# Designing a nanobody against SUVR2

The surface this nanobody covers is largely helical, with a patch of leucines and a tyrosine beside a stretch rich in glutamate and aspartate. It belongs to the inactive histone-lysine N-methyltransferase SUVR2 from Pentapetalae, and the sequence used may be just one domain.

Target: MNKKETKTRVANAFRAMKAIGISEDKVKPVLKSLLILYDKNWALIEEENYRALADAIFERDELEAAEQSKKKIVNSQTTIRKKQPRQLKSLSGR

Starting nanobody: QVQLVESGGGLVQAGGSLRLSCAASGITSGVFSLGWYRQAPGKERELVAGIYMSRDRPYYADSVKGRFTISRDNAKNTVYLQMNSLKPEDTAVYYCAALDLRVDPEMYWGQGTQVTVSS

In silico complex, binder last:
């Protein structure tokens, strides 16, 4: 596959993802991963109107969101534990 | 960490069959696909077949469609490659691999199993 054909296929993938609200910044790293996965077989990327590309981007976003939620819960639990001894002492008034 | 161990390779006559197994451990929700690749001497590694973990759907390289079948045992975290109607050009080291979306786009690779098809 020549460089001109590759550029066209990349542009088409970006256009297809933009049509469903996915920015180029999210597409680029996943497209690179799928090219490695499929051994540069673009037919597998383009199959089912880029379904695998959309699925992989969505799954990556879900994993990232889950990691951020875990960070918030841990930070909140750490903050609560540090404050709880003082709050309990104040409430008990002993 | 995903760890992959292949087995089932060997010597077989043309027209014969082999079944490869890939025992996977450390599989996380971030693994998008498990698959088989092969590399013959002096050639680049190439895709053979894969299976999407979320929808359990196979995909194949054109050269093996109709002859090879990939499947997964949900209970054992094991992926199989049933290879039928083997040809001398199928001779290669076969690798199991996983794509994990959590780690920057890298594939985890097994150590490989040799398949030799004699005429």
């Amino acid at each position: 596959m020549n460089k001109k054909e590759t550029k066209t296929r990349v542009a088409n993938a970006f256009r297809a993802m933009k049509a469903i609200g996915i920015s180029e910044d999210k597409v680029k790293p996943v497209l690179k991963s799928l090219l490695i996965l499929y051994d540069k077989n673009w037919a597998l990327i383009e199959e089912e109107n880029y379904r695998a590309l959309a699925d992989a981007i969505f799954e990556r976003d879900e994993l990232e969101a889950a990691e951020q939620s875990k960070k918030k819960i841990v930070n909140s639990q750490t903050t609560i534990r540090k404050k709880q001894p003082r709050q309990l002492k104040s409430l008990s008034g002993r | 960490q995903v760890q992959l161990v292949e087995s089932g390779g060997g010597l077989v006559q043309a027209g014969g069959s082999l079944r490869l197994s890939c025992a996977a451990s450390g599989i996380t929700s971030g693994v998008f696909s498990l698959g088989w690749y092969r590399q013959a001497p002096g050639k680049e590694r190439e895709l053979v077949a894969g299976i999407y973990m979320s929808r359990d759907r196979p995909y194949y390289a054109d050269s093996v469609k109709g002859r090879f079948t990939i499947s997964r045992d949900n209970a054992k975290n094991t992926v199989y490659l049933q290879m039928n109607s083997l040809k001398p050009e199928d001779t290669a080291v076969y690798y199991c691999a996983a794509l994990d979306l959590r780690v920057d786009p890298e594939m985890y690779w097994g150590q490989g199993t040799q398949v030799t098809v004699s005429s």

Residues are numbered sequentially along each chain, without an antibody numbering scheme, and every replacement is in the binder. All structures here are computed, and each effect is judged from the modelled interface rather than measured.

## The leucine patch and its rim

How does Y52->A/L99->D compare with the starting design? It is predicted to be severely damaging, and no reliable pose emerges. Binder Y52 in CDR2 hydrogen-bonds to target Y38, while L99 in CDR3 rests on target S33 and L37. Removing the ring or putting a charge against leucine could each be costly.

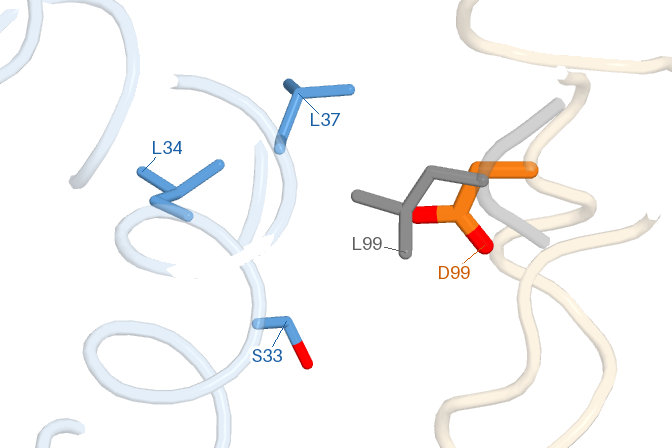
L99->D laid onto the earlier pose near target S33, L34 and L37, with the old side chain gray, the new one orange and the target blue. The close-ups each come from a single predicted structure, whose polar contacts are dashed; a bond that most other predictions lack is treated as absent in the text.

What follows from F32->L/L99->I/P105->V? Predicted affinity is far lower, with no trustworthy placement. Binder F32 in CDR1 spans target L34, L37, A52, D55, A56 and E59, a space leucine may fill poorly. L99 and the more peripheral P105 change too, so the blame cannot be assigned.

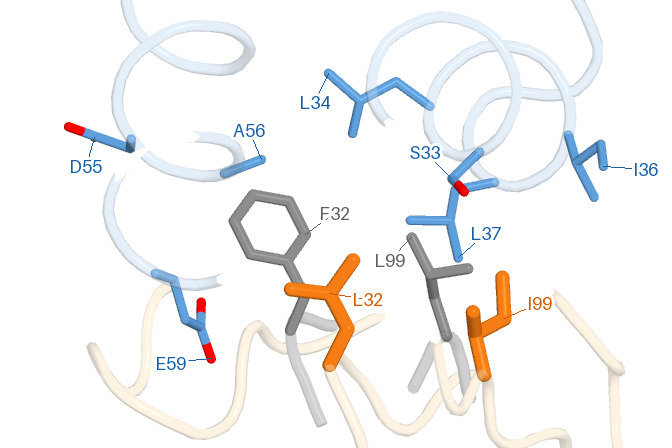
F32->L and L99->I beside target S33, L34, I36, L37, D55, A56 and E59.

What does R57->W do alone? This mutant is predicted to be highly damaging and cannot be placed with confidence. Binder R57 in CDR2 forms salt bridges with target loop residues E47 and E48. Tryptophan is bulky and uncharged, which probably suits this acidic rim badly.

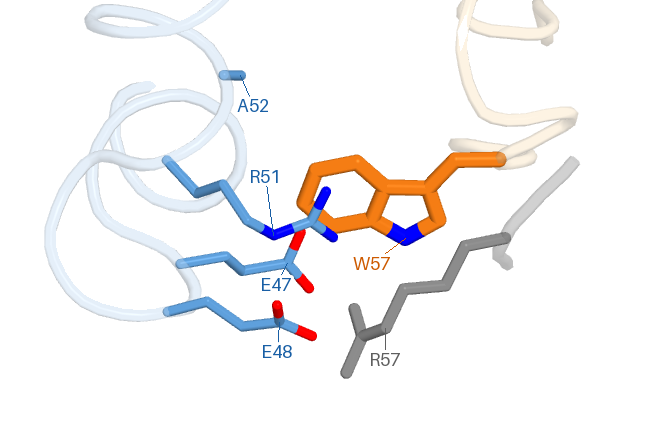
R57->W near target E47, E48, R51 and A52.

## CDR1 and CDR2 along the helices

How does S29->V/S33->T/Y59->F fare? Predicted affinity drops steeply, and the pose is uncertain. In the starting design, binder S29 grazes target L63, binder S33 meets target L37, and binder Y59 lies on target Y38 and L44. These contacts do not reveal which modest change matters.

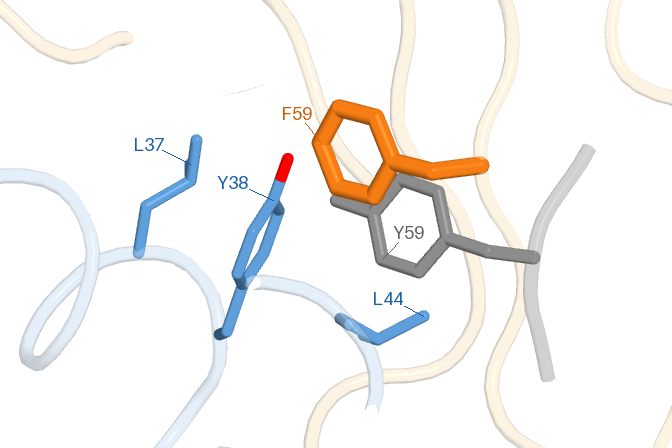
Y59->F beside target L37, Y38 and L44.

And S29->F/Y59->F? The pair is predicted to be very damaging. Binder F29 finds no stable partner, and F59 lies on target L37 and Y38, leaving L44. The pose shifts and binder F32 loses target L34, L37 and A52, a plausible source of the penalty.

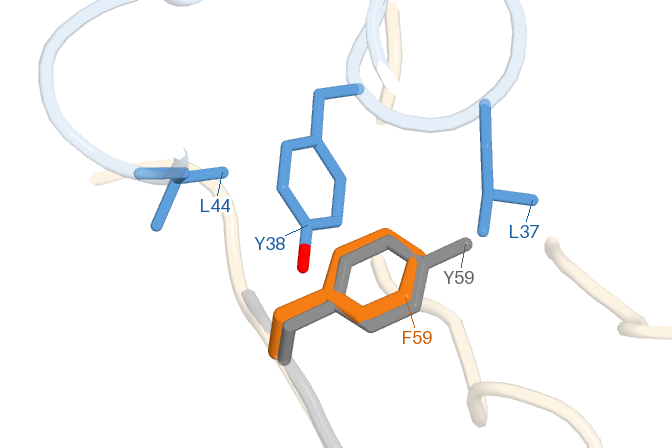
Y59->F near target L37, Y38 and L44, with the old binder laid onto the new pose.

What is the effect of V31->I? Predicted affinity is much lower, with no dependable pose. Binder V31 in CDR1 has no consistent target contact, so the contacts leave this result unexplained.

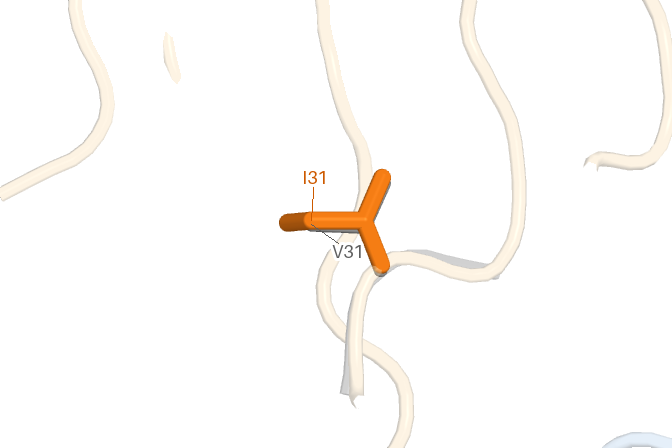
V31->I laid onto the earlier pose, with no target residue close enough to draw.

What happens with Y52->R/S54->R? The pair is predicted to be advantageous and becomes the current lead. Binder position 52 gives up target Y38 and A52 for a salt bridge to D55. Position 54 trades a hydrogen bond to target E59 for salt bridges to E59 and E62. Long, positive side chains seem to complement this acidic helix, though neither is tested alone.

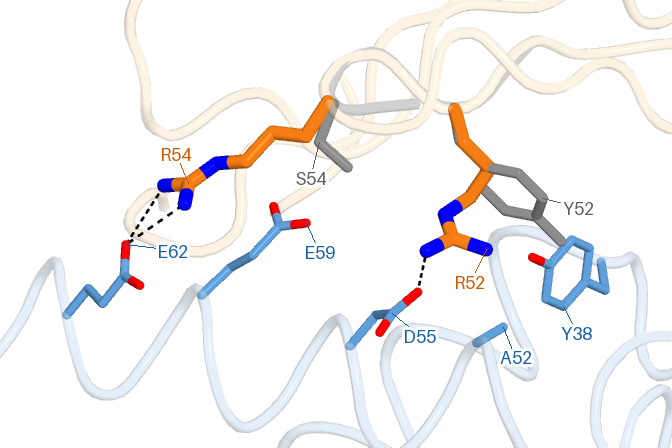
Y52->R and S54->R with target Y38, A52, D55, E59 and E62.

## Around target L37, D55 and L63

How does L99->I/R102->Y compare with the current lead? It is predicted to be strongly damaging. Binder I99 keeps target L37 but loses S33, while Y102 in CDR3 retains target L63 and adds E64. Elsewhere, binder R52 loses its salt bridge to target D55, which may outweigh the added packing.

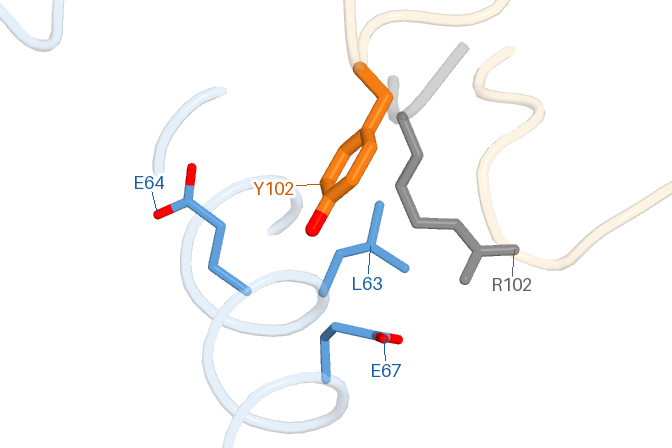
R102->Y beside target L63, E64 and E67.

What comes of S29->P/L99->E? Predicted affinity falls sharply. Binder P29 only brushes target L63, as serine did. E99 still meets target S33 and L37, but now sets a charge against a nonpolar side chain, a likely cost. The bridge from binder R52 to target D55 also disappears.

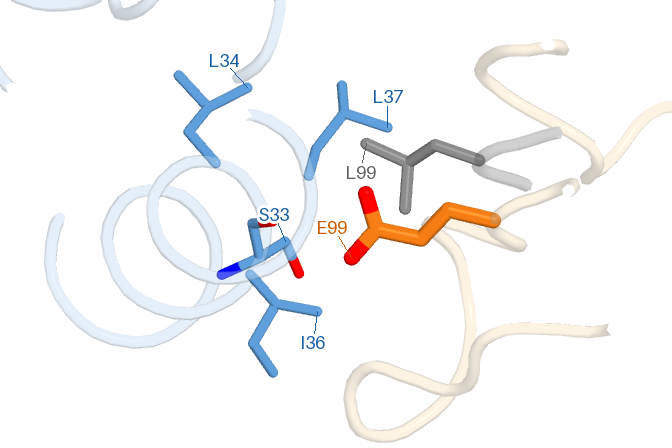
L99->E near target S33, L34, I36 and L37.

Where does S29->I/R55->Y leave the design? Predicted affinity is lower. Binder I29 makes no lasting contact. Y55 in CDR2 escapes the like charge of target R51 but merely rests on D55, where arginine formed a salt bridge. Binder R54 also loses its bridge to target E59, so weaker charge pairing may contribute.

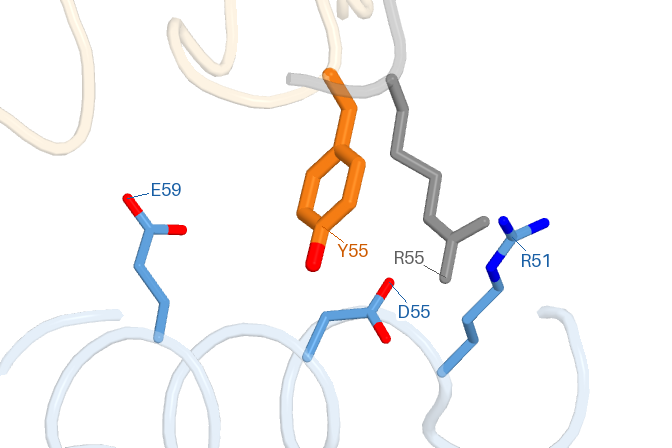
R55->Y with target R51, D55 and E59.

## CDR3 and the acidic helix

What does P105->L change? Predicted affinity is higher, and this mutant becomes the current lead. Binder P105 has no steady partner, whereas leucine packs against target P29, V30 and R60 and makes a backbone hydrogen bond to target S33. It apparently fills an unused nonpolar site, and replacing proline also frees a backbone NH.

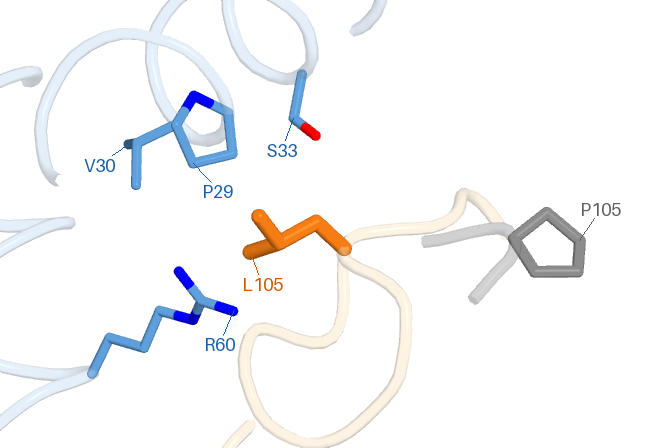
P105->L near target P29, V30, S33 and R60, with the old binder laid onto the new pose.

How about R54->K? It is predicted to be tolerated, ranking about level, and the current lead stays. Binder K54 keeps the packing on target E59 and the salt bridge to E62, but drops the bridge to E59. Either long, positive side chain appears to serve.

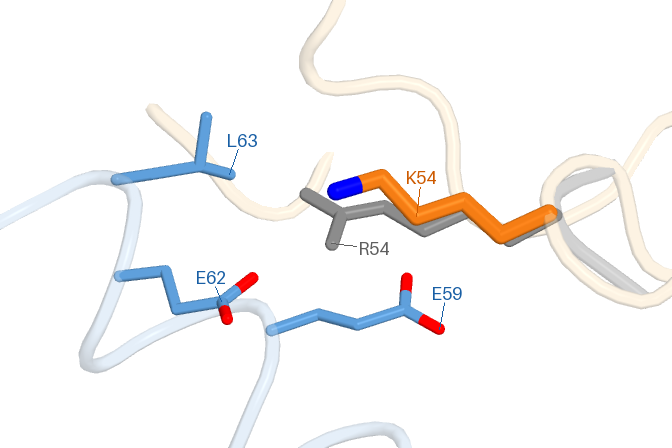
R54->K beside target E59, E62 and L63.

What results from L101->E? The replacement is predicted to be heavily damaging. Binder L101 in CDR3 lies against target A56, E59 and R60, and glutamate brings a like charge close to E59. Repulsion probably drives the accompanying shift in pose, which pulls binder F32 off target L34, L37 and A52.

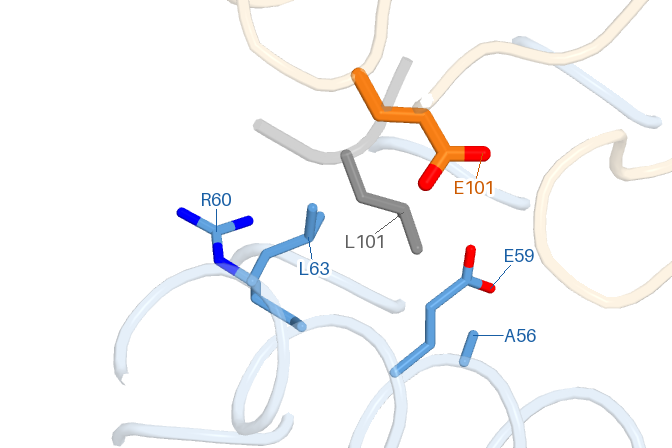
L101->E among target A56, E59, R60 and L63.

How does S29->N/L99->I perform? Predicted affinity goes down. Binder N29 still just skims target L63, while I99 holds target L37 and again loses S33. Branching nearer the backbone may shorten its reach, although the asparagine could also contribute.

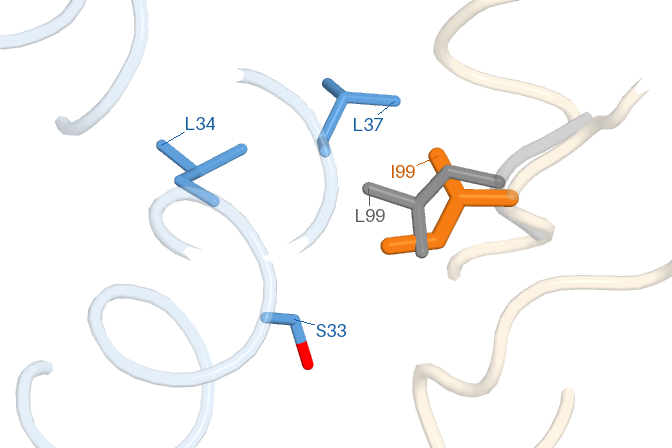
L99->I beside target S33, L34 and L37.

## The flanks of the interface

What do T28->I/S33->A/V103->P do together? They are predicted to be advantageous, and all three pass into the current lead. Binder positions 28 and 103 have no steady target contact before or after, and A33 meets target L37 as serine did. Binder L101 leaves target A56 but gains L63 and a backbone hydrogen bond to R60. The benefit may come from loop shape, with no single replacement identifiable as its source.

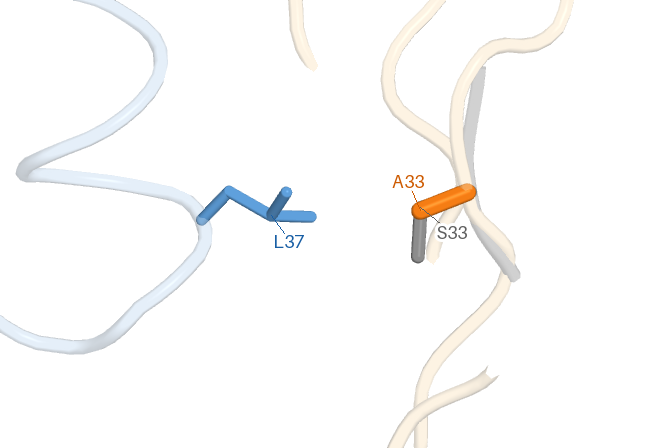
S33->A against target L37.

What is the outcome of R55->S/L101->I/L105->I? Predicted affinity is greatly reduced. Binder S55 gives up a salt bridge to target E48, I101 loses target L63, and I105 loses the backbone hydrogen bond to target S33. Isoleucine may fit these CDR3 sites less well than leucine, but the effects are not separated.

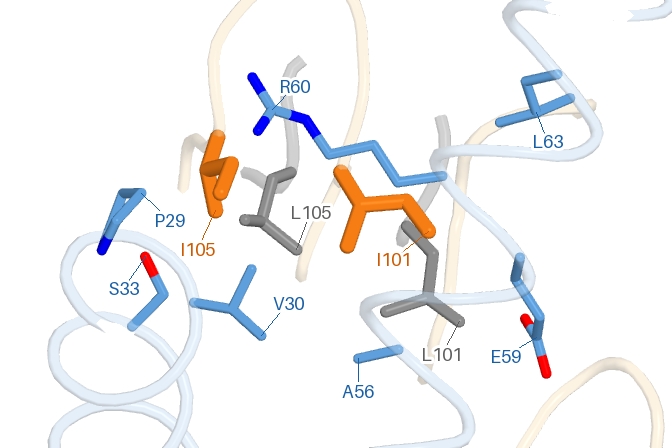
L101->I and L105->I with target P29, V30, S33, A56, E59, R60 and L63.

How does Y59->V/R102->K rank? The pair is predicted to be tolerated, leaving the current lead in place. Binder V59 keeps target L44 but loses Y38. K102 retains the salt bridge to target E67 and adds one to E64, so a loss and a gain may offset each other.

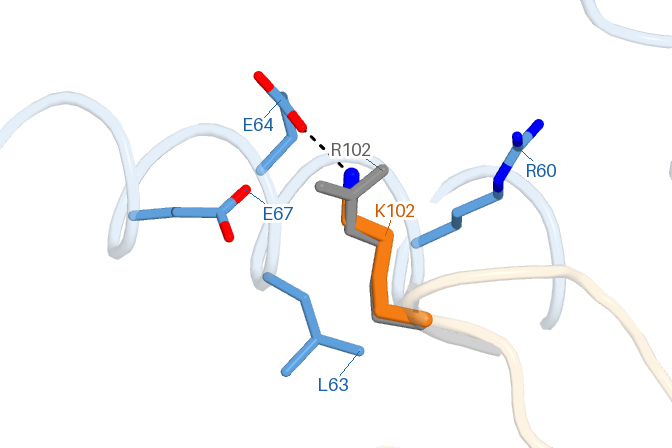
R102->K near target R60, L63, E64 and E67.

What about V31->I/R55->S? Predicted affinity is about unchanged, and the current lead is kept. Binder I31 remains without a steady partner, while S55 loses both the bridge to target E48 and the unfavorable closeness to R51, changes that may cancel. R55 therefore looks dispensable here, and the earlier penalty for V31->I seems to depend on the surrounding sequence.

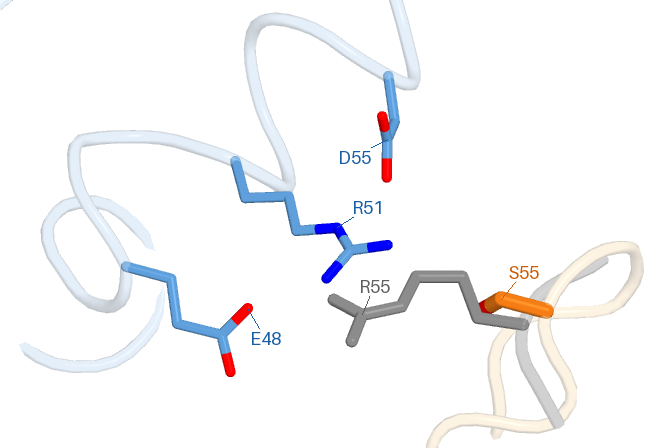
R55->S near target E48, R51 and D55.

## What the target asks of a binder

The best design carries T28->I/S33->A/Y52->R/S54->R/V103->P/P105->L. Its modelled interface is confident, and its predicted affinity is far higher than that of the starting design.

Final nanobody: QVQLVESGGGLVQAGGSLRLSCAASGIISGVFALGWYRQAPGKERELVAGIRMRRDRPYYADSVKGRFTISRDNAKNTVYLQMNSLKPEDTAVYYCAALDLRPDLEMYWGQGTQVTVSS

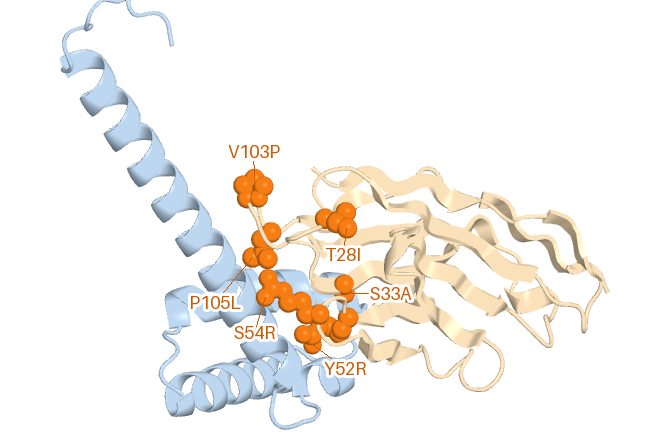
The whole final complex, with the target pale blue, the binder pale orange and side chains that differ from the start as orange spheres.

The predictions favor nonpolar cover around target L37, supplied by binder F32, A33, L99 and M107, with framework Y37 hydrogen-bonding to that residue's backbone. They also favor leucine at binder 101, against target E59, R60 and L63, and at 105, against target P29, V30 and R60.

Around this core, the models prefer positive side chains: binder R52 for target D55 and E59, arginine or lysine at 54 for target E62, and R57 for target E47 and E48. Binder 102 reaches target E67 with either arginine or lysine, while positions 55 and 59 accept smaller residues in the combinations tried.

The clearest things to avoid, by prediction, are glutamate at binder 101 and tryptophan at 57. Every mutant altering S29, F32 or L99 also ranks lower, though always with other replacements present, so keeping those residues is the cautious choice.